A protein surface that mixes exposed hydrocarbon with charged and polar groups sets a binder two tasks: to cover the first and to find partners for the second. This site on a Streptomyces chorismate mutase was such a surface, mostly helical and bordered by loops.

Target sequence: MRLPESSGGTSRSQDRLAEIDARIVQLIRQRIEEEHLLADARRAAGLPRTDLSRENETVRYYDQELKTCGANLALLLLVMR

Starting 88-residue minibinder: LNHLSPKELRKALKGLDKINAELVIIRIDRAIEDASPEKAKKLKSAKRKLKKITADLSKALDEEDDKDKMEALSAKFRQKVIDIIDEV

Backbone model:
């Protein structure tokens, strides 16, 4: 049984979303690696591993760009490290 | 969130703001682990301030029925949280 054209359009949209989600996951993994490298570099330089001011810049940026949920997304990313 | 009823919006904002506070507490606790005694004292004070404004927000949301005012309260809360951390 062949699905209507509108069903085919939904399937293509679902495929595009899945590809976007895979890219997001990949970028999140890369971000975690970069945060570990930064924390290690800070410790090697005699600084605290955590930099709350830089983390706040991230929270502020996501809050500005993604509204209400953006700040929480940034906070999740920051704690995931 | 603009098509939620006031009741639904209150529930969503309370949940989002509670999670925000809990995640910030994790950031504070991590910073305490490698902080000087002086900095740790400031961080613990910031944590107490955060818990108080979170409780105050929950009360304010319970008493507000205007969706635009609810969103404004939560936006103000998010800015207060940022400010508390900026001051440490």
């Amino acid at each position: 049984m062949r699905l209507p054209e509108s069903s085919g359009g939904t399937s293509r949209s679902q495929d595009r979303l899945a590809e976007i989600d895979a890219r997001i996951v990949q970028l999140i993994r890369q971000r975690i690696e970069e945060e570990h490298l930064l924390a290690d570099a800070r410790r090697a330089a005699g600084l605290p591993r955590t930099d709350l001011s830089r983390e706040n810049e991230t929270v502020r940026y996501y809050d500005q760009e993604l509204k209400t949920c953006g700040a929480n997304l940034a906070l999740l990313l920051l704690v995931m490290r | 969130l603009n098509h939620l009823s006031p009741k639904e919006l209150r529930k969503a904002l309370k949940g989002l703001d509670k999670i925000n506070a809990e995640l910030v507490i994790i950031r504070i606790d991590r910073a305490i682990e490698d902080a000087s005694p002086e900095k740790a004292k400031k961080l613990k004070s910031a944590k107490r301030k955060l818990k108080k404004i979170t409780a105050d927000l929950s009360k304010a949301l319970d008493e507000e029925d205007d969706k635009d005012k609810m969103e404004a309260l939560s936006a103000k809360f998010r800015q207060k949280v940022i400010d508390i951390i900026d001051e440490v």

The binder's first helix lay across the target's Leu52, Leu75, Leu76 and Val79, while its third faced the target's Asn56, Arg60 and Asp63. Every structure and effect reported here came from a model's assessment of the interface, not from measurement. Each round edited the baseline, the best design so far.

In round 1, introducing Ile26Tyr and Asp86His greatly lowered predicted affinity. The isoleucine had rested against target Val79, and the aspartate had paired with target Asn56 and Arg60. The variant could not be placed reliably, so crowding by tyrosine and loss of the salt bridge both remained possible causes.

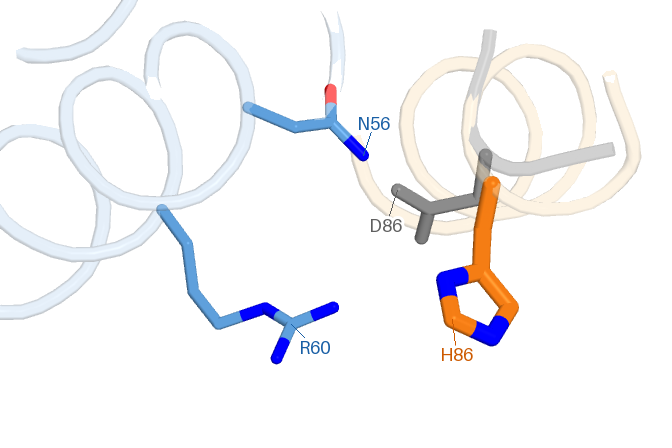
Asp86His with target Asn56 and Arg60, showing the old side chain in gray, the new in orange and target residues in blue. Only one of the repeated predictions is pictured each time, with dashes for its possible hydrogen bonds; only those that persist from model to model count as bonds in the text.

By the model's reckoning, the Arg27Asn and Ile82His variant of round 2 was a weaker binder than the baseline. From the first helix, arginine had formed a salt bridge to target Glu55 and hydrogen bonds to target Asn56 and the Leu52 backbone. The shorter asparagine scarcely reached the surface. Histidine added hydrogen bonds to target Asn56 and Asp63, apparently without compensating.

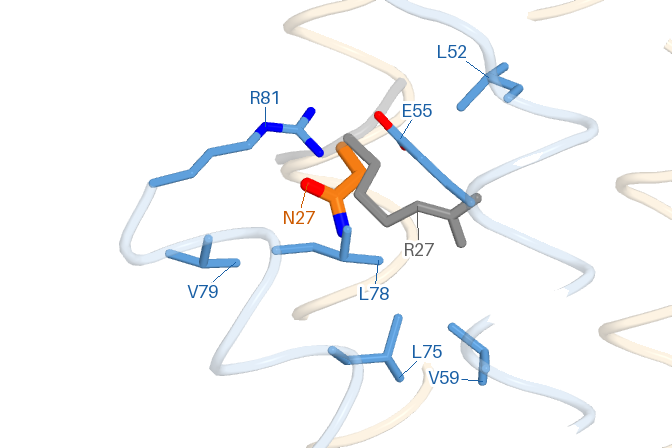
Arg27Asn with target Leu52, Glu55 and Leu75.

According to the structural model, Arg30Glu left binding about the same in round 3. The binder lost hydrogen bonds to the backbone of target Leu78 and Val79, but also shed a positive charge near target Arg81. These effects may have cancelled, and the edit was not kept.

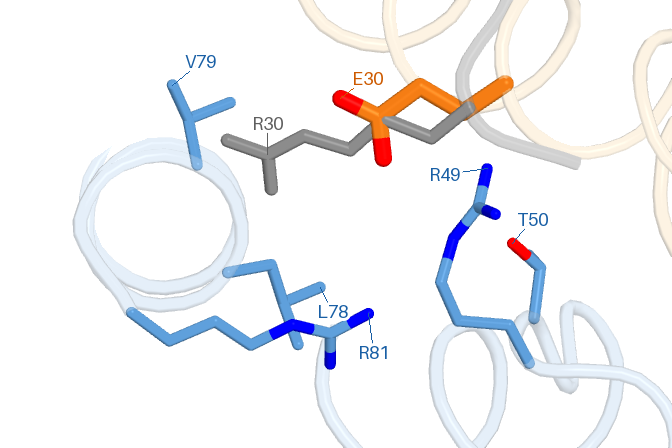
Arg30Glu with target Leu78, Val79 and Arg81.

Introducing Ile85Pro in round 4 lowered predicted affinity. Isoleucine had covered target Leu52 and Asn56, and the variant had no dependable pose. Proline, which lacks an amide hydrogen, may have disturbed the third helix as well as that packing.

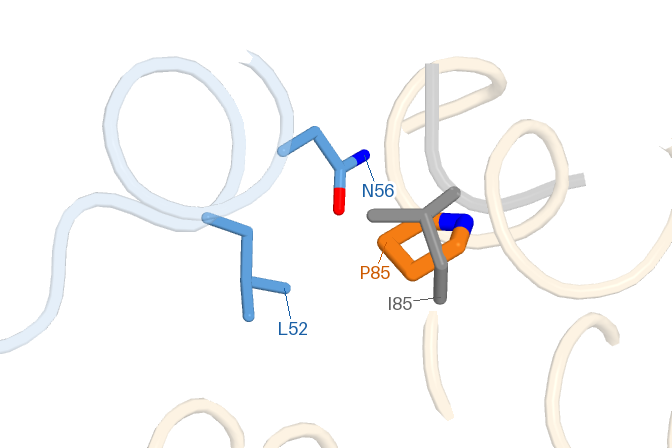
Ile85Pro with target Leu52 and Asn56.

The Ile19Leu variant of round 5 was computed to be a far stronger binder and became the baseline. Either side chain only grazed target Asn72, so the contacts did not explain the gain. Leucine's greater preference for helices may have steadied the first helix.

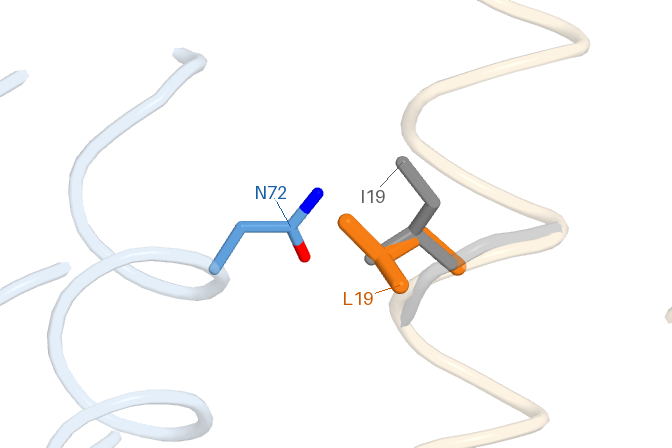
Ile19Leu with target Asn72.

In round 6, Asn20Phe sharply decreased modelled binding. This first-helix asparagine had hydrogen-bonded to target Asn72 while lying against target Leu75. A phenyl ring cannot make that bond and may have been too bulky, although no trustworthy pose was available to show it.

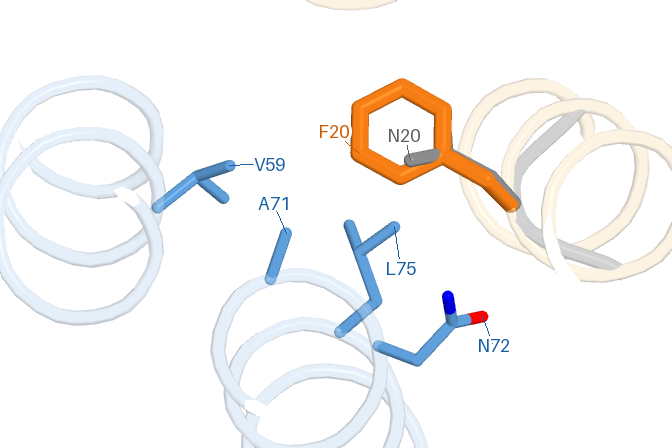
Asn20Phe with target Asn72 and Leu75.

Introducing Ile26Pro in round 7 reduced predicted affinity. Binder positions 26 and 23 both lost their packing against target Val79, while binder Glu33 gained a salt bridge to target Arg49. The same packing had been lost without evident cost in round 3, which pointed to distortion of the first helix by proline.

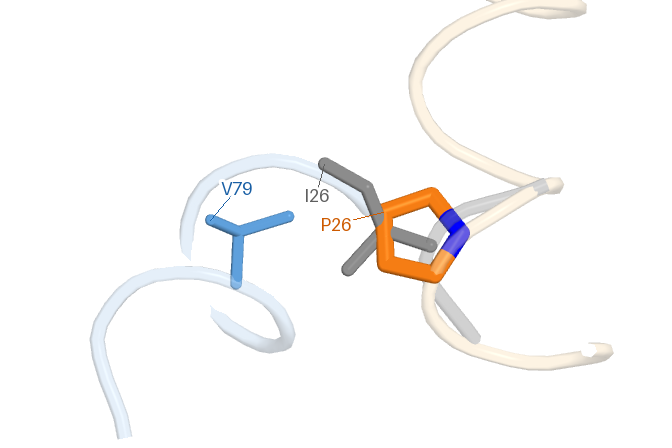
Ile26Pro with target Val79.

Round 8 paired Leu1Tyr with Arg27Val, giving a weaker binder by the model's reckoning. In the binder's terminal loop, tyrosine touched target Thr68 as leucine had. Valine, however, could supply none of arginine's polar bonds and only brushed the nearby target leucines, making it the likelier cause.

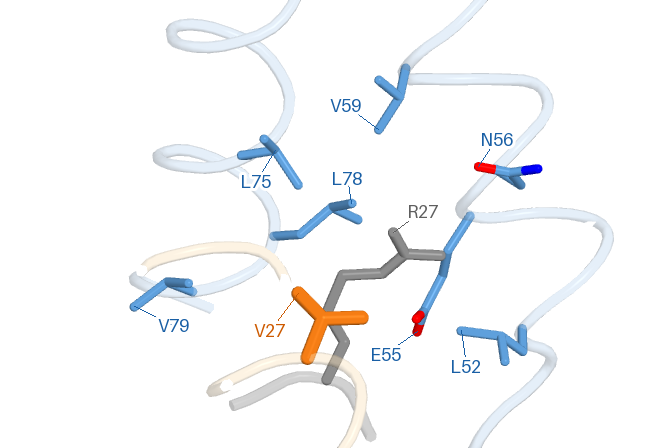
Arg27Val with target Leu52, Glu55, Asn56 and Leu75.

According to the model, Leu57Val and Ile82Leu together increased binding in round 9, and both were carried forward. Binder position 57, in the second helix, had no lasting target contact in either form. Binder Leu82 kept the backbone hydrogen bond to target Asn56 and the packing against target Val59 and Arg60, and now also nestled against Asn56. A closer fit was plausible, but neither edit was tested alone.

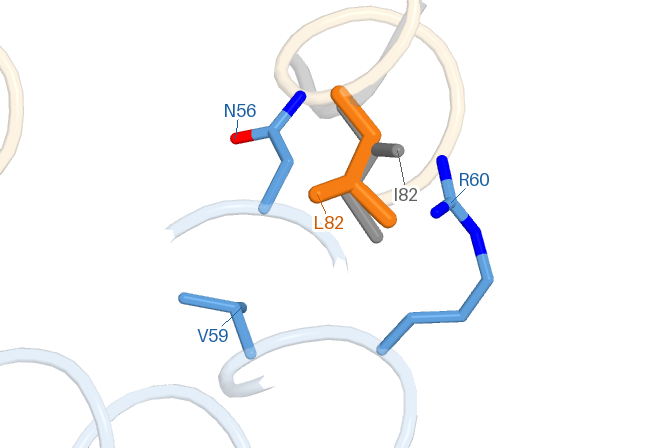
Ile82Leu with target Asn56, Val59 and Arg60.

Introducing Asp34Glu in round 10 kept predicted affinity about level, and the baseline stood. Aspartate already met the target loop at Pro48 and the Arg49 backbone. The longer glutamate added packing against target Arg49 and a hydrogen bond to the Thr50 backbone, perhaps offset by the cost of ordering a more flexible side chain.

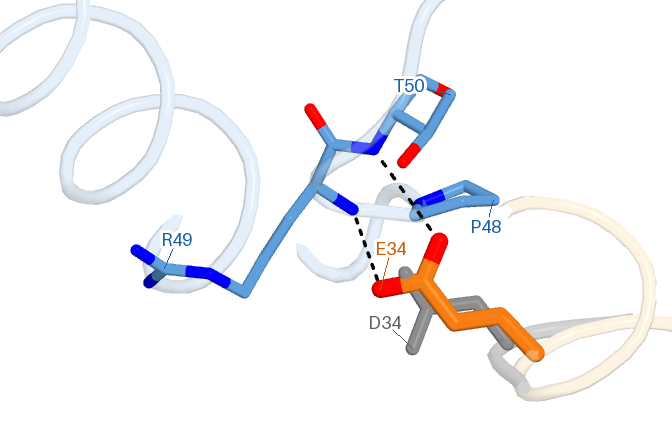
Asp34Glu with target Pro48, Arg49 and Thr50.

The Ile85Leu variant of round 11 was predicted to bind more weakly than the baseline. Leucine lost contact with target Leu52 and hardly met target Asn56, while binder Asn20 lost its hydrogen bond to target Asn72. Since the isomers are similarly hydrophobic, shape probably mattered here.

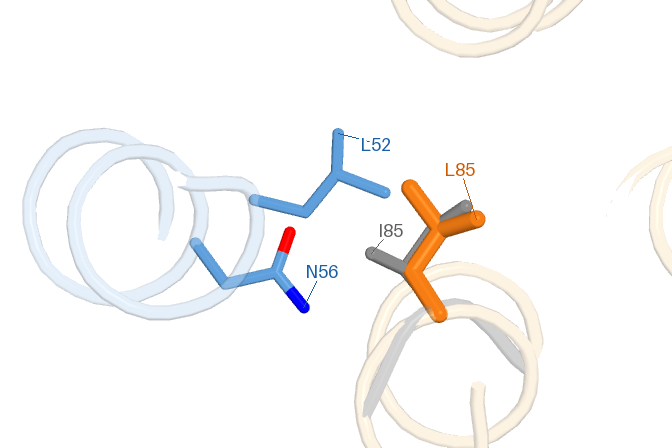
Ile85Leu with target Leu52 and Asn56.

In round 12, Leu1Ala with Arg27Gln decreased modelled binding. Alanine no longer held target Thr68. Glutamine still lay against target Leu52, but offered target Glu55 a neutral hydrogen bond in place of a salt bridge and lacked arginine's other hydrogen bonds. Either edit could have contributed.

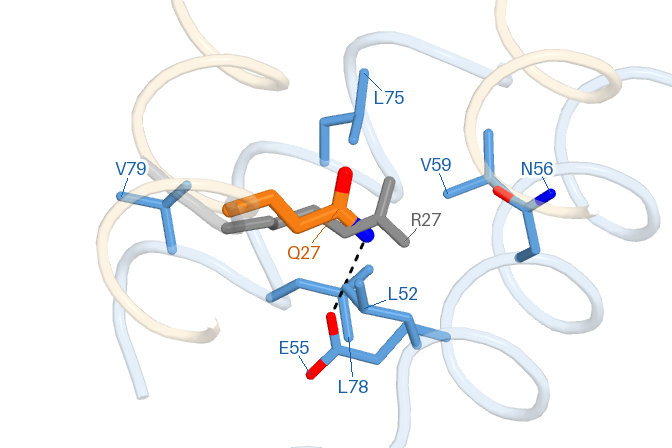
Arg27Gln with target Leu52, Glu55 and Asn56.

Introducing Val24Asn in round 13 raised predicted affinity, and the edit joined the baseline. Asparagine leaned on target Leu75 from the first helix, as valine had. Elsewhere, binder Asp83 gained a salt bridge to target Arg60, and binder Arg27 ceased packing against Leu75. The benefit may therefore have come indirectly, through a small shift in the binder's seating.

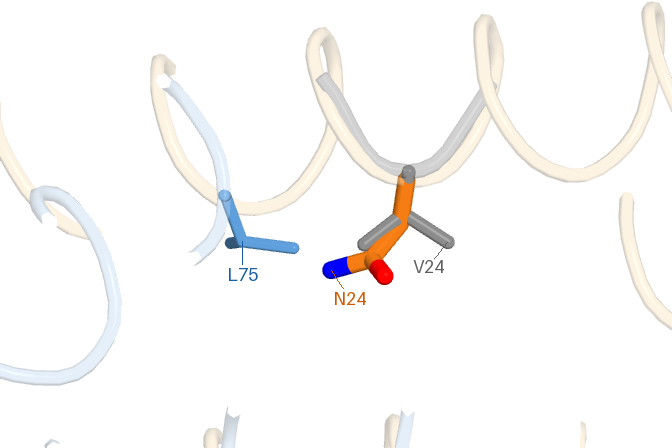
Val24Asn with target Leu75.

By the model's reckoning, the Glu71Gln variant of round 14 bound about as well as the baseline, which was retained. A hydrogen bond from the third helix to target Thr68 dwindled to a glancing contact. That bond was probably worth little, as is common where water competes for polar groups.

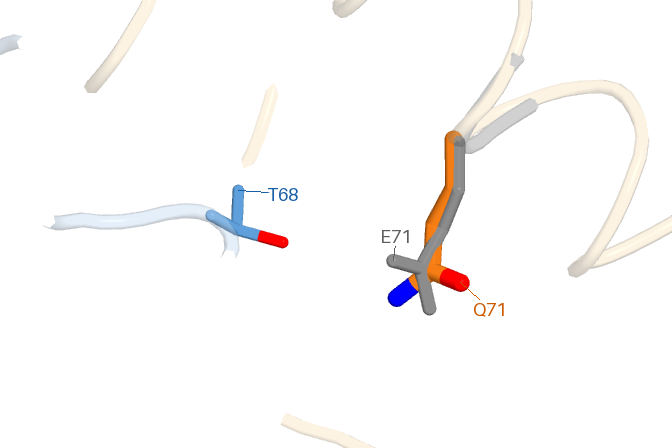
Glu71Gln with target Thr68.

In round 15, Arg27Tyr with Leu82Lys greatly decreased computed binding. No reliable arrangement of the complex emerged. Tyrosine removed the charge that had paired with target Glu55, and lysine brought a positive charge to a position beside target Arg60, so both edits were plausible liabilities.

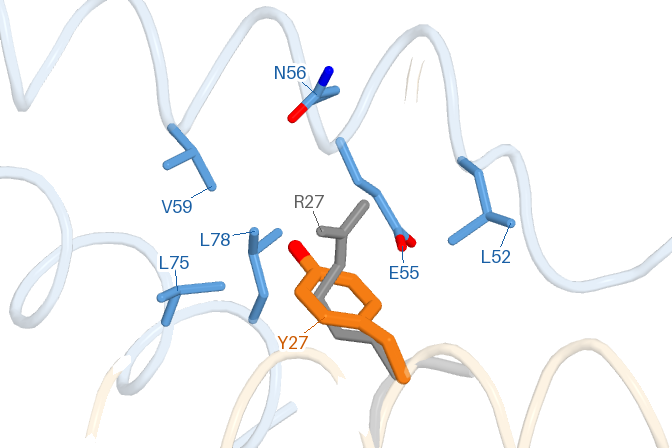
Arg27Tyr with target Leu52, Glu55 and Asn56.

Introducing Arg27Lys in round 16 lowered predicted affinity steeply. Lysine preserved the salt bridge to target Glu55 but not the hydrogen bonds to target Asn56 and the Leu52 backbone. Binder Asn20 and Arg30 also lost bonds, to target Asn72 and Leu78 respectively. Charge alone seemed insufficient: arginine's flat guanidinium group can bridge separated acceptors that lysine's compact ammonium group cannot span.

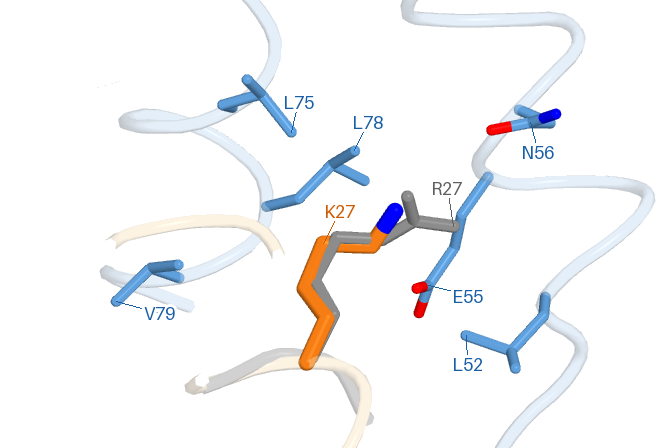
Arg27Lys with target Leu52, Glu55 and Asn56.

The Glu71Thr and Leu82Asp variant of round 17 was modelled as a far weaker binder. Threonine lost the bond to target Thr68, which round 14 had suggested was dispensable. Aspartate bonded to target Asn56 and Arg60 but gave up leucine's packing, including that against target Val59, and binder Asp83 lost its own bridge to Arg60. Losing the nonpolar cover was the likelier cause, though it was not isolated.

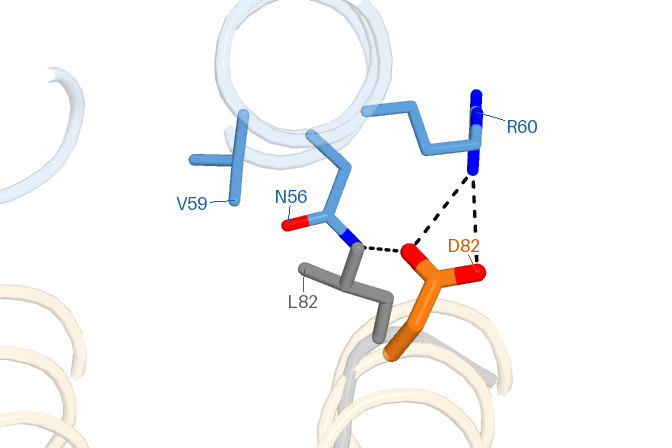
Leu82Asp with target Asn56, Val59 and Arg60.

According to the model, Asp34Glu, repeated on the newer baseline in round 18, left binding essentially unaffected and was not kept. Glutamate again added packing against target Arg49, while binder Arg30 lost both its bond to target Leu78 and its proximity to target Arg81. The target loop appeared to accept either acid.

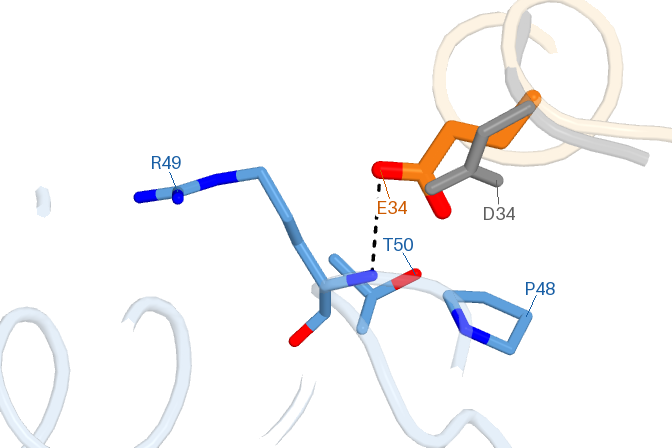
Asp34Glu with target Pro48, Arg49 and Thr50.

The best design overall carried Ile19Leu, Val24Asn, Leu57Val and Ile82Leu. It had a confidently modelled interface and was predicted to bind far better than the start.

Final sequence: LNHLSPKELRKALKGLDKLNAELNIIRIDRAIEDASPEKAKKLKSAKRKLKKITADVSKALDEEDDKDKMEALSAKFRQKVLDIIDEV

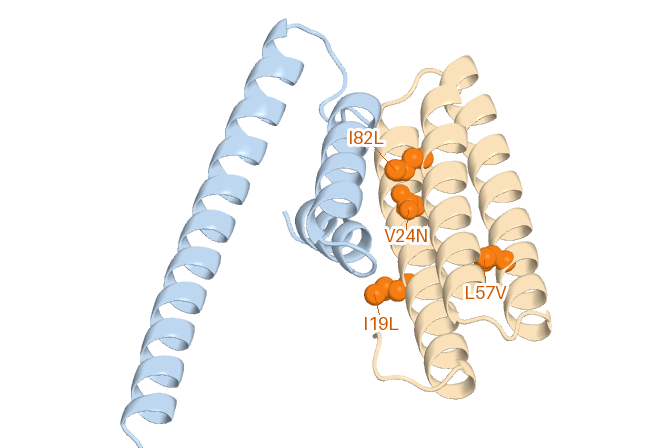
The final complex, with the target pale blue, the binder pale orange and side chains that differ from the start as orange spheres.

Above all, the predictions favored arginine at binder position 27, where it engaged the target's Leu52, Glu55 and Asn56 together. Every variant that replaced it fared worse, even with lysine. They also favored a small polar amide at binder position 20, facing target Asn72, isoleucine at 85, against target Leu52, and a nonpolar side chain at 82, over target Val59. Leucine at 19 and asparagine at 24 were preferred without forming new bonds of their own. Support for the binder's Leu82, Val57 and Asp86 came only from paired edits.

Binder positions 30, 34 and 71 tolerated the polar edits tried singly. The predictions disfavored proline in the contacting helices, an aromatic ring at position 20 and, less certainly, a charge at 82. On this surface, the exact shape and bonding geometry of a side chain appeared to matter more than simply adding contacts.